# Reading the interface of a minibinder against a RAMA domain protein

The starting design was a 78-residue helical minibinder, which laid its first and third helices against a RAMA domain-containing protein from Bacteroidota.

Target: MEAKTNDLTEITLKMLLDEGIIENGTVLYSDTNPTKTAKINSDGFIDLKIDGSQKLYPFPSGAARALVNLSVNGWKFWKIKINDELKEISELRQIYKERKK

Starting design: QSERERLDRLKDEVEAAAVELTRKLKEGTFSEKDEREFNRVKEIHEKYLKDKPPYGRDLKAFLKHMERRIAEYKRRNQ

Predicted structure:
């Protein structure tokens, strides 16, 4: 029997990538300004450009902090577009959990 | 304020380490020095960042994922 995580907070973007729930290059939309976007890279990092400077952020809350200079929940802050609706990336953790039942 | 500046420096340091450690695992150049660096990141989390949600939770998830990757790396390189 394969060991499975049951705690949603333990699910990383890399795990979502490996499961095929998201893809390299998936666009993330910021909560505060939907025209400010980032992309997920193949390592599960958030690739974000601020004022002409591009940087990789290994944690969603770190990328959010870089954008708004506040400590915010990155799994709620970053959105993904599904069928023309913006959804929190935290919702992807539920999909992962359902697949690993 | 001095605490805020210290926490910001630790967060930046941890982010940089996370990127570099991940790169080393991908390239197959992960060494005992890198494992010591990973252990240092775990100490920073335990002492300073774990009680700072949401950042502490993101880092916890990353660290847990990395422990699995490092263990698998070591197994494959025996």
């Amino acid at each position: 029997m394969e060991a499975k995580t049951n705690d949603l907070t333990e699910i990383t973007l890399k795990m979502l990538l490996d499961e095929g729930i998201i893809e390299n290059g998936t666009v993330l939309y910021s909560d505060t300004n939907p025209t400010k976007t980032a992309k997920i890279n193949s390592d599960g990092f958030i690739d974000l450009k601020i004022d002409g400077s591009q940087k990789l952020y290994p944690f969603p809350s770190g990328a959010a902090r870089a954008l708004v200079n506040l400590s915010v929940n990155g799994w709620k802050f970053w959105k993904i577009k599904i069928n023309d609706e913006l959804k929190e990336i935290s919702e992807l953790r539920q999909i992962y959990k359902e697949r690993k039942k | 304020q001095s605490e805020r500046e210290r926490l910001d420096r630790l967060k930046d340091e941890v982010e940089a380490a996370a990127v570099e450690l991940t790169r080393k695992l991908k390239e197959g150049t992960f060494s005992e020095k890198d494992e010591r660096e990973f252990n240092r990141v775990k100490e920073i989390h335990e002492k300073y960042l774990k009680d700072k949600p949401p950042y502490g939770r993101d880092l916890k998830a990353f660290l847990k994922h990395m422990e699995r990757r490092i263990a698998e790396y070591k197994r494959r390189n025996q």

Binder Val14, Glu15, Tyr55, Asp58, Leu59 and Phe62 gathered around target Phe59. Helix 1 ran from salt bridges with target Arg65, past Pro58 and Phe45, to another with Asp43. On helix 3, Asp58 hydrogen-bonded to target Ser61 and Trp75, and Lys64 paired with target Glu10.

All structures and binding effects here were computed, not measured, and may be mistaken. A script chose each candidate's mutations and applied them to the template, the best binder so far.

## 1. p.Asp8Pro and p.Lys11Leu

Predicted engagement of the target persisted essentially unchanged. Pro8 gave up the salt bridge to target Arg65, while Leu11 packed against that arginine without lysine's like charge. Loss and relief may have cancelled. The starting design remained the template.

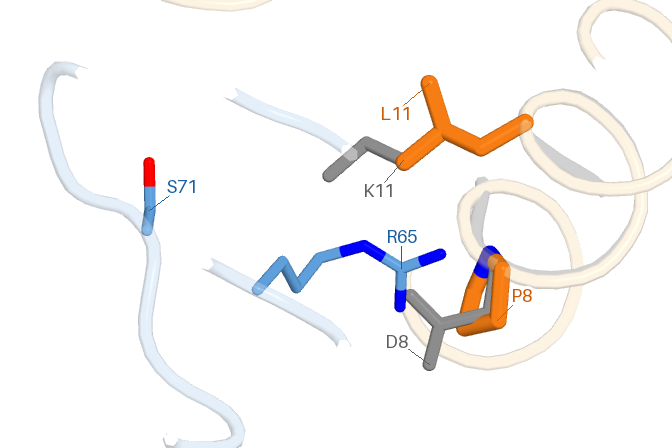
p.Lys11Leu and p.Asp8Pro near target Arg65 and Ser71, with old side chains gray, new ones orange and target residues blue. These views use one predicted model apiece and draw its polar contacts as dashes; a bond that most other predictions lack is treated as absent in the text.

## 2. p.Lys11Met and p.Tyr55Arg

With these mutations, modelled binding appeared greatly diminished, and no reliable pose emerged. Tyr55 had rested on target Phe59 and Gly62. Since position 11 had accepted leucine, replacing that ring with a charge seemed the likelier culprit.

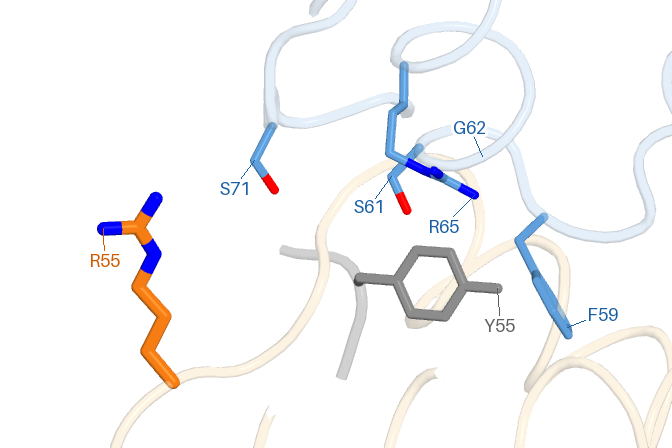
p.Tyr55Arg, overlaid on the template's pose, with target Phe59, Gly62 and Arg65.

## 3. p.Glu15Leu and p.Ala61Pro

Predicted binding went down steeply, leaving no dependable placement. Leucine could not reproduce Glu15's salt bridge to target Arg65, and proline may have distorted helix 3 where Ala61 met target Glu10.

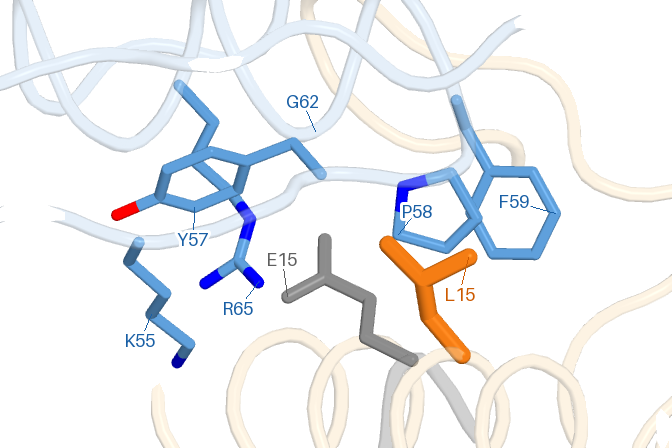
p.Glu15Leu, overlaid on the template's pose, with target Pro58, Phe59 and Arg65.

## 4. p.Glu15Asp and p.Ala61Val

This candidate was computed to bind far worse than the template and had no convincing pose. Aspartate kept the charge but shortened the side chain lying across target Pro58 and Phe59, while valine suits a helix less well than alanine. Either could have mattered.

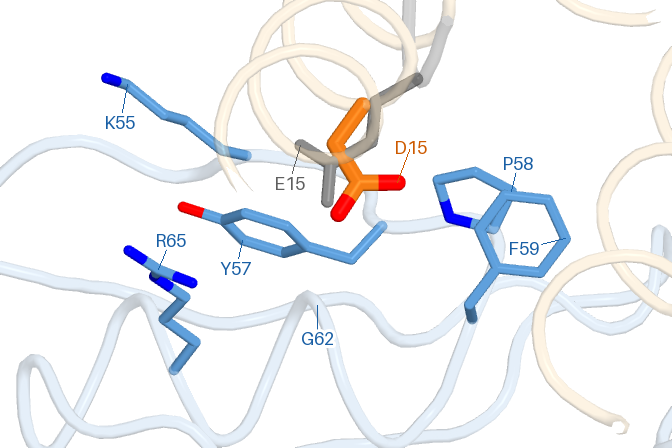
p.Glu15Asp beside target Pro58, Phe59 and Arg65.

## 5. p.Glu15Gln and p.Lys26Thr

Following these mutations, the modelled complex showed about the same binding. The salt bridges to target Arg65 and Asp43 from these positions disappeared, but Gln15 hydrogen-bonded to the backbone of target Leu56 and packed on Tyr57. Neither bridge seemed indispensable. The template was retained.

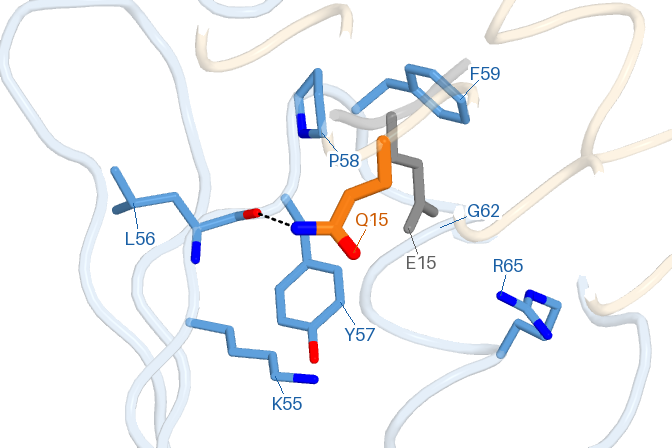
p.Glu15Gln among target Leu56, Tyr57, Pro58 and Arg65.

## 6. p.Lys26Trp and p.Leu59Gln

This pair was predicted to strongly disfavor complex formation. Trp26 only grazed target Asp43, though a similar loss had just been tolerated. Gln59 still touched target Phe59, but a polar amide was probably a poor substitute for leucine against that ring.

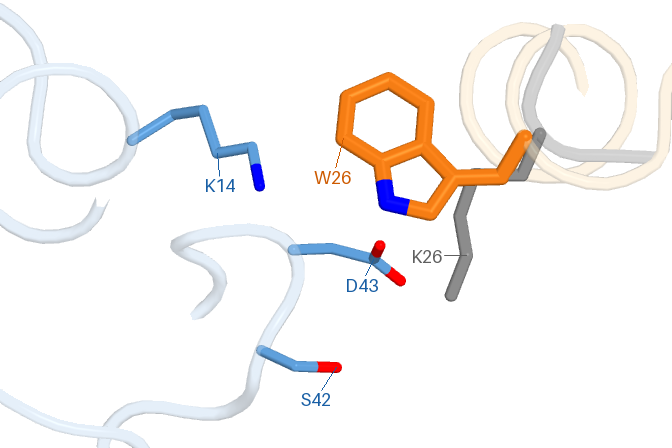
p.Lys26Trp near target Ser42 and Asp43.

## 7. p.Thr22Tyr and p.His65Trp

Computed engagement waned sharply. Thr22 had packed on target Asp43 and Phe45, and His65 on target Lys14. The binder adopted a different pose in which neither new ring held a steady contact, suggesting too much bulk at one or both sites.

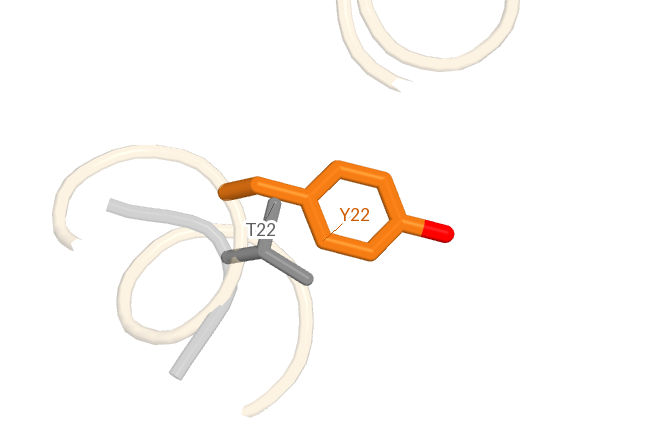
p.Thr22Tyr, with the earlier binder overlaid on the candidate's pose.

## 8. p.Asp8Ser and p.Leu59Glu

In this candidate, predicted binding appeared much diminished. Ser8 hardly reached target Arg65, and Glu59 put a carboxylate against target Phe59. The pose shifted, and binder Tyr55 left that ring. Losing Asp8 had been tolerated before, so suspicion fell on Glu59.

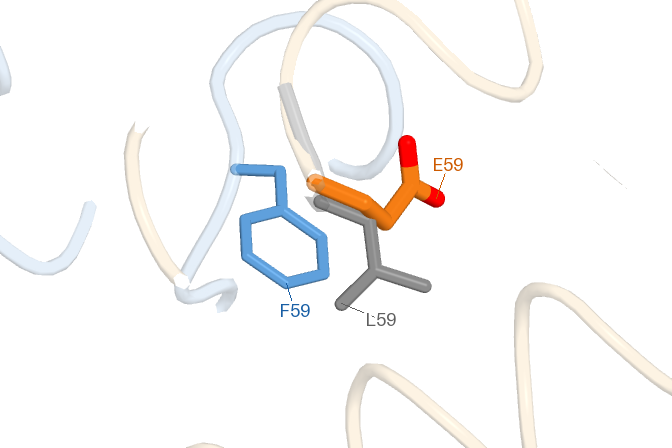
p.Leu59Glu against target Phe59.

## 9. p.Pro54Met and p.Phe62Leu

Modelled binding fell a long way, and the binder could not be placed with confidence. Pro54 had fitted against target Ser61, Val72 and Asn73, and Phe62 against target Phe59. Proline's rigidity and the aromatic contact went together, so their effects could not be separated.

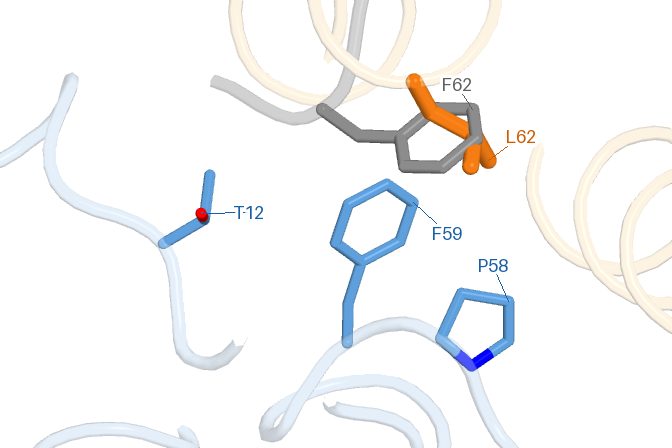
p.Phe62Leu near target Thr12, Pro58 and Phe59.

## 10. p.Leu59Ser and p.Phe62Leu

Against the template, this candidate's predicted binding was judged far worse. Leu62 reached target Pro58 and Phe59, but Ser59 scarcely met the ring, and binder Val14 lost it as the pose shifted. Thinning this hydrophobic cluster probably outweighed a new salt bridge from binder Arg69 to target Asp43.

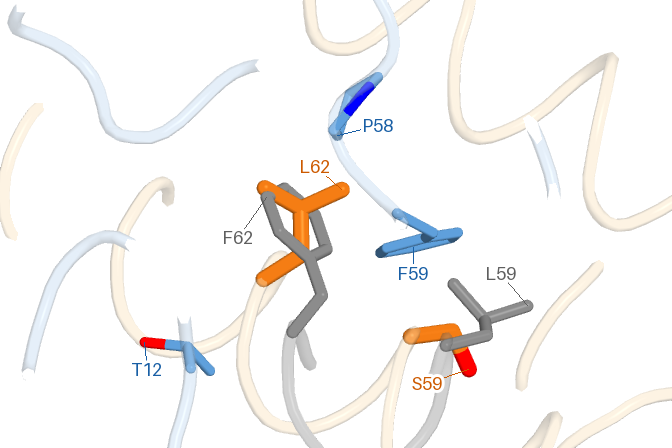
p.Phe62Leu and p.Leu59Ser around target Pro58 and Phe59.

## 11. p.Glu15Gln and p.Pro54Lys

The resulting complex showed severely impaired binding in the prediction. Gln15 still packed on target Pro58 and Phe59. Lys54 hydrogen-bonded to the backbone of target Ser71 and kept Val72, but lost proline's contacts with Ser61 and Asn73. Gln15 had been tolerated earlier, which pointed toward position 54.

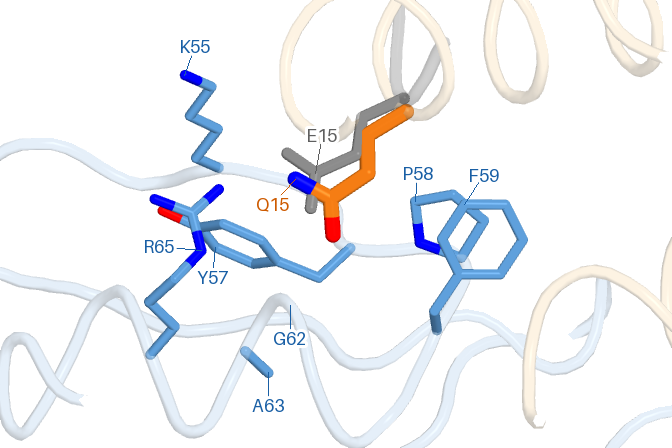
p.Glu15Gln beside target Pro58, Phe59 and Arg65.

## 12. p.Glu15Met and p.Tyr55Met

These mutations were expected to weigh heavily against complex formation, and no trustworthy pose was found. Both original residues had touched target Phe59. Flexible methionines perhaps replaced neither glutamate's polar tip nor tyrosine's flat ring.

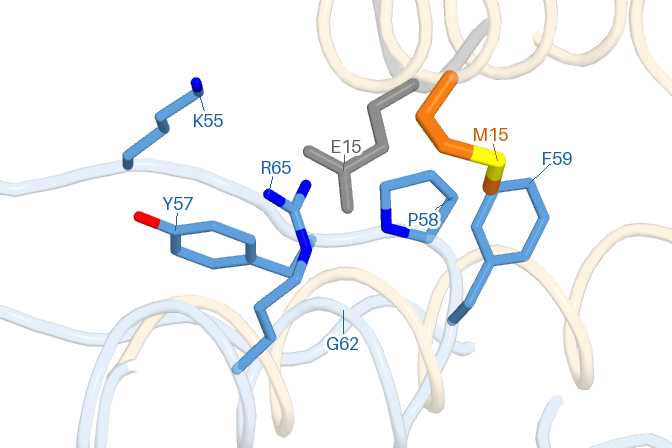
p.Glu15Met, overlaid on the template's pose, with target Pro58, Phe59 and Arg65.

## 13. p.Lys11Arg and p.Ala16Glu

Predicted engagement intensified, and this candidate became the template. The contacts did not explain why. Arg11 packed on target Arg65 as lysine had, like charge included, and position 16 still had no steady target contact. Binder Asp12 and Glu15 even lost their salt bridges to Arg65. Arginine pairs can stack, but that remained conjecture.

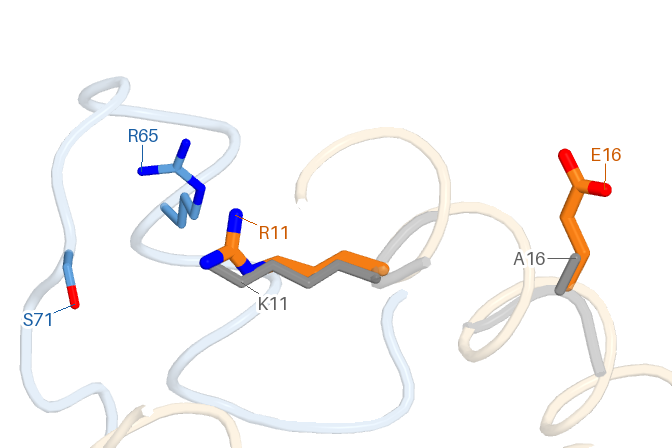
p.Lys11Arg and p.Ala16Glu, with target Arg65 and Ser71.

## 14. p.Leu59Ile and p.Lys64Glu

With this pair, modelled binding appeared diminished relative to the new template. Ile59 preserved the packing on target Phe59, though with a different shape. Glu64 turned a salt bridge with target Glu10 into a meeting of like charges, a plausible cost.

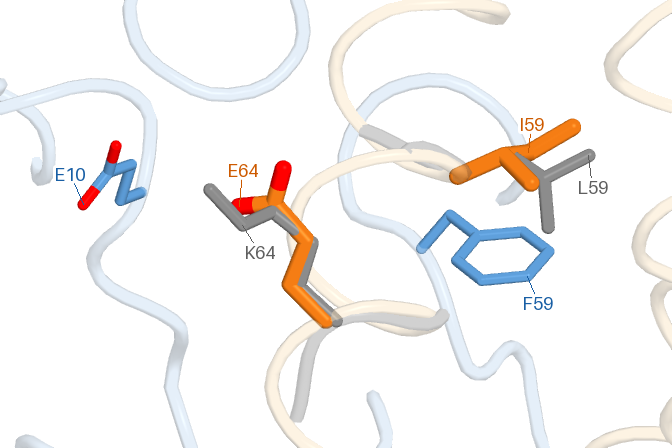
p.Lys64Glu and p.Leu59Ile with target Glu10 and Phe59.

## 15. p.Glu15Arg and p.Leu59Val

Computed binding went down drastically, without a credible pose. Both positions had packed on target Phe59. Valine offered less reach than leucine, and Arg15 may have brought unwelcome positive charge toward target Arg65.

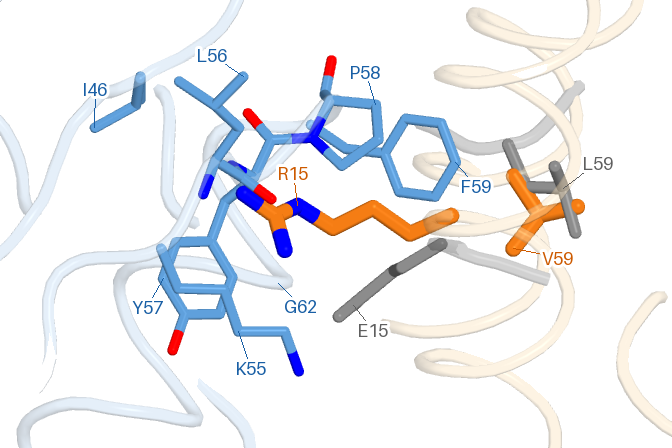
p.Glu15Arg and p.Leu59Val, overlaid on the template's pose, with target Pro58 and Phe59.

## 16. p.Arg4Tyr and p.Ala61Phe

This candidate's predicted binding was judged worse than the template's. Arg4 had hydrogen-bonded to target Asn69, which Tyr4 only brushed. Phe61 touched target Thr9 as well as Glu10, but binder Lys64 lost its packing on Glu10, perhaps crowded by the ring.

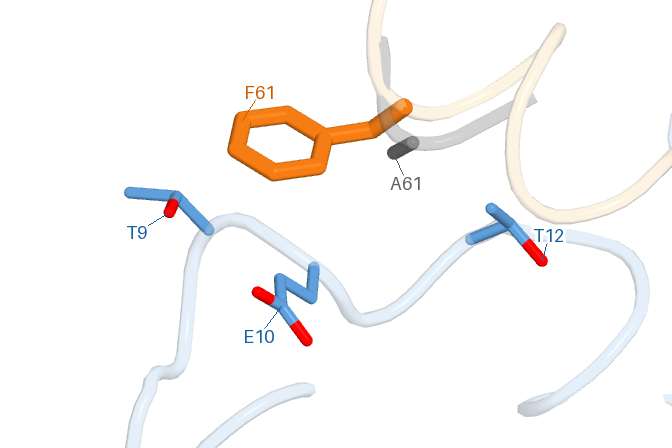
p.Ala61Phe beside target Thr9, Glu10 and Thr12.

## 17. p.Val19Ile and p.Thr22Val

Following these mutations, the modelled complex showed improved binding, and both were carried into the template. The partners were unchanged: target Phe45, Leu56 and Pro58 for Ile19, and target Asp43 and Phe45 for Val22. Adding a methylene and swapping a hydroxyl for a methyl probably suited this largely nonpolar patch, though neither was tested alone. Elsewhere, binder His65 gained target Met15, and binder Asp8 lost its bridge to target Arg65.

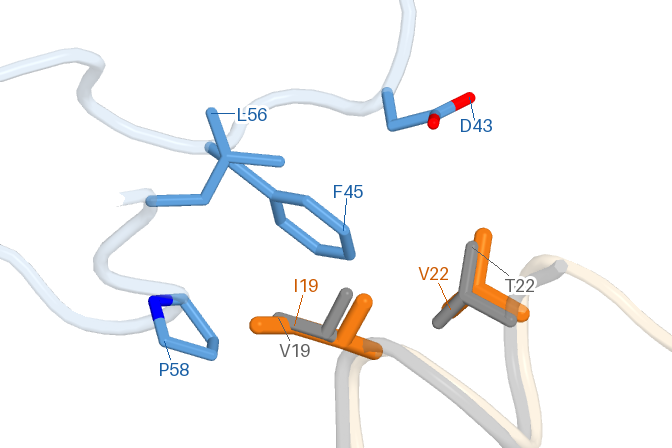
p.Val19Ile and p.Thr22Val against target Asp43, Phe45, Leu56 and Pro58.

## 18. p.Ala18Gly and p.Lys64Gly

These mutations were predicted to leave complex formation largely unaffected, so the template stood. The glycines gave up Ala18's packing on target Pro58 and Lys64's bridge to target Glu10. Binder Asp8 regained target Arg65, possibly compensating. An acid at position 64 may thus have been more troublesome than a missing bridge.

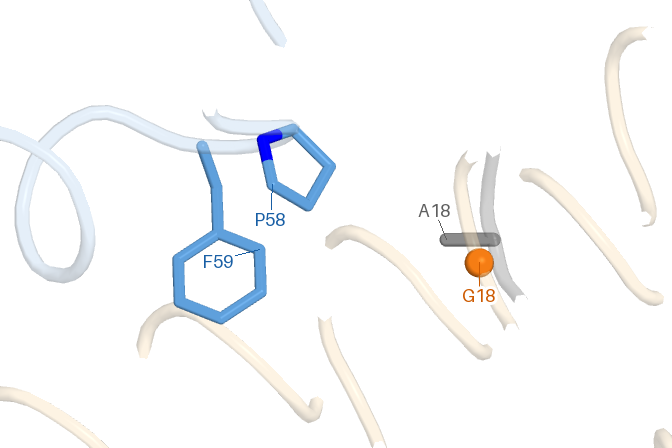
p.Ala18Gly near target Pro58 and Phe59.

## 19. p.Pro54Thr and p.Phe62Lys

Predicted engagement waned dramatically, and no pose was convincing. Threonine removed the proline ring from target Ser61, Val72 and Asn73, while lysine replaced an aromatic partner of target Phe59 with a charge. Both plausibly contributed.

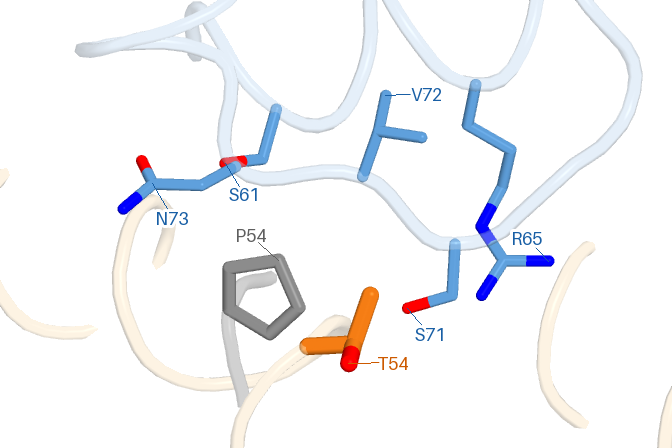
p.Pro54Thr, overlaid on the template's pose, with target Ser61, Val72 and Asn73.

## What the predictions favored

The best design was candidate 17, carrying p.Lys11Arg, p.Ala16Glu, p.Val19Ile and p.Thr22Val. It was predicted to bind far better than the start, through a confidently modelled interface.

Final design: QSERERLDRLRDEVEEAAIELVRKLKEGTFSEKDEREFNRVKEIHEKYLKDKPPYGRDLKAFLKHMERRIAEYKRRNQ

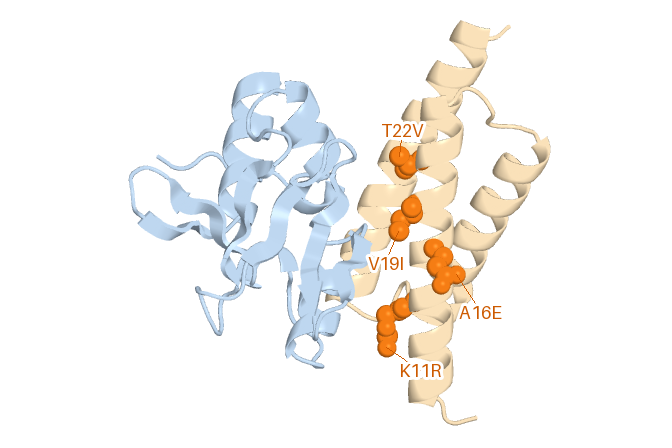
The final complex, with the target pale blue, the binder pale orange and side chains differing from the start as orange spheres.

The predictions favored a close, largely hydrophobic collar around target Phe59, with binder Tyr55, Leu59 and Phe62, and Pro54 against the neighboring loop. Every candidate altering one of these fared worse, although always alongside a second mutation. Binder Val14 and the hydrogen-bonding Asp58 also belonged to this core but were never varied.

On helix 1, they favored modest aliphatic side chains, Ile19 and Val22, over target Phe45, and Arg11 together with Glu16. Position 15 accommodated glutamate or glutamine. Individual salt bridges to target Arg65, Asp43 and Glu10 appeared negotiable. The changes to avoid, on these predictions, were polar or smaller residues at binder position 59, loss of the rings at 54, 55 and 62, an acid at 64, and probably bulky aromatics at 22, 61 or 65.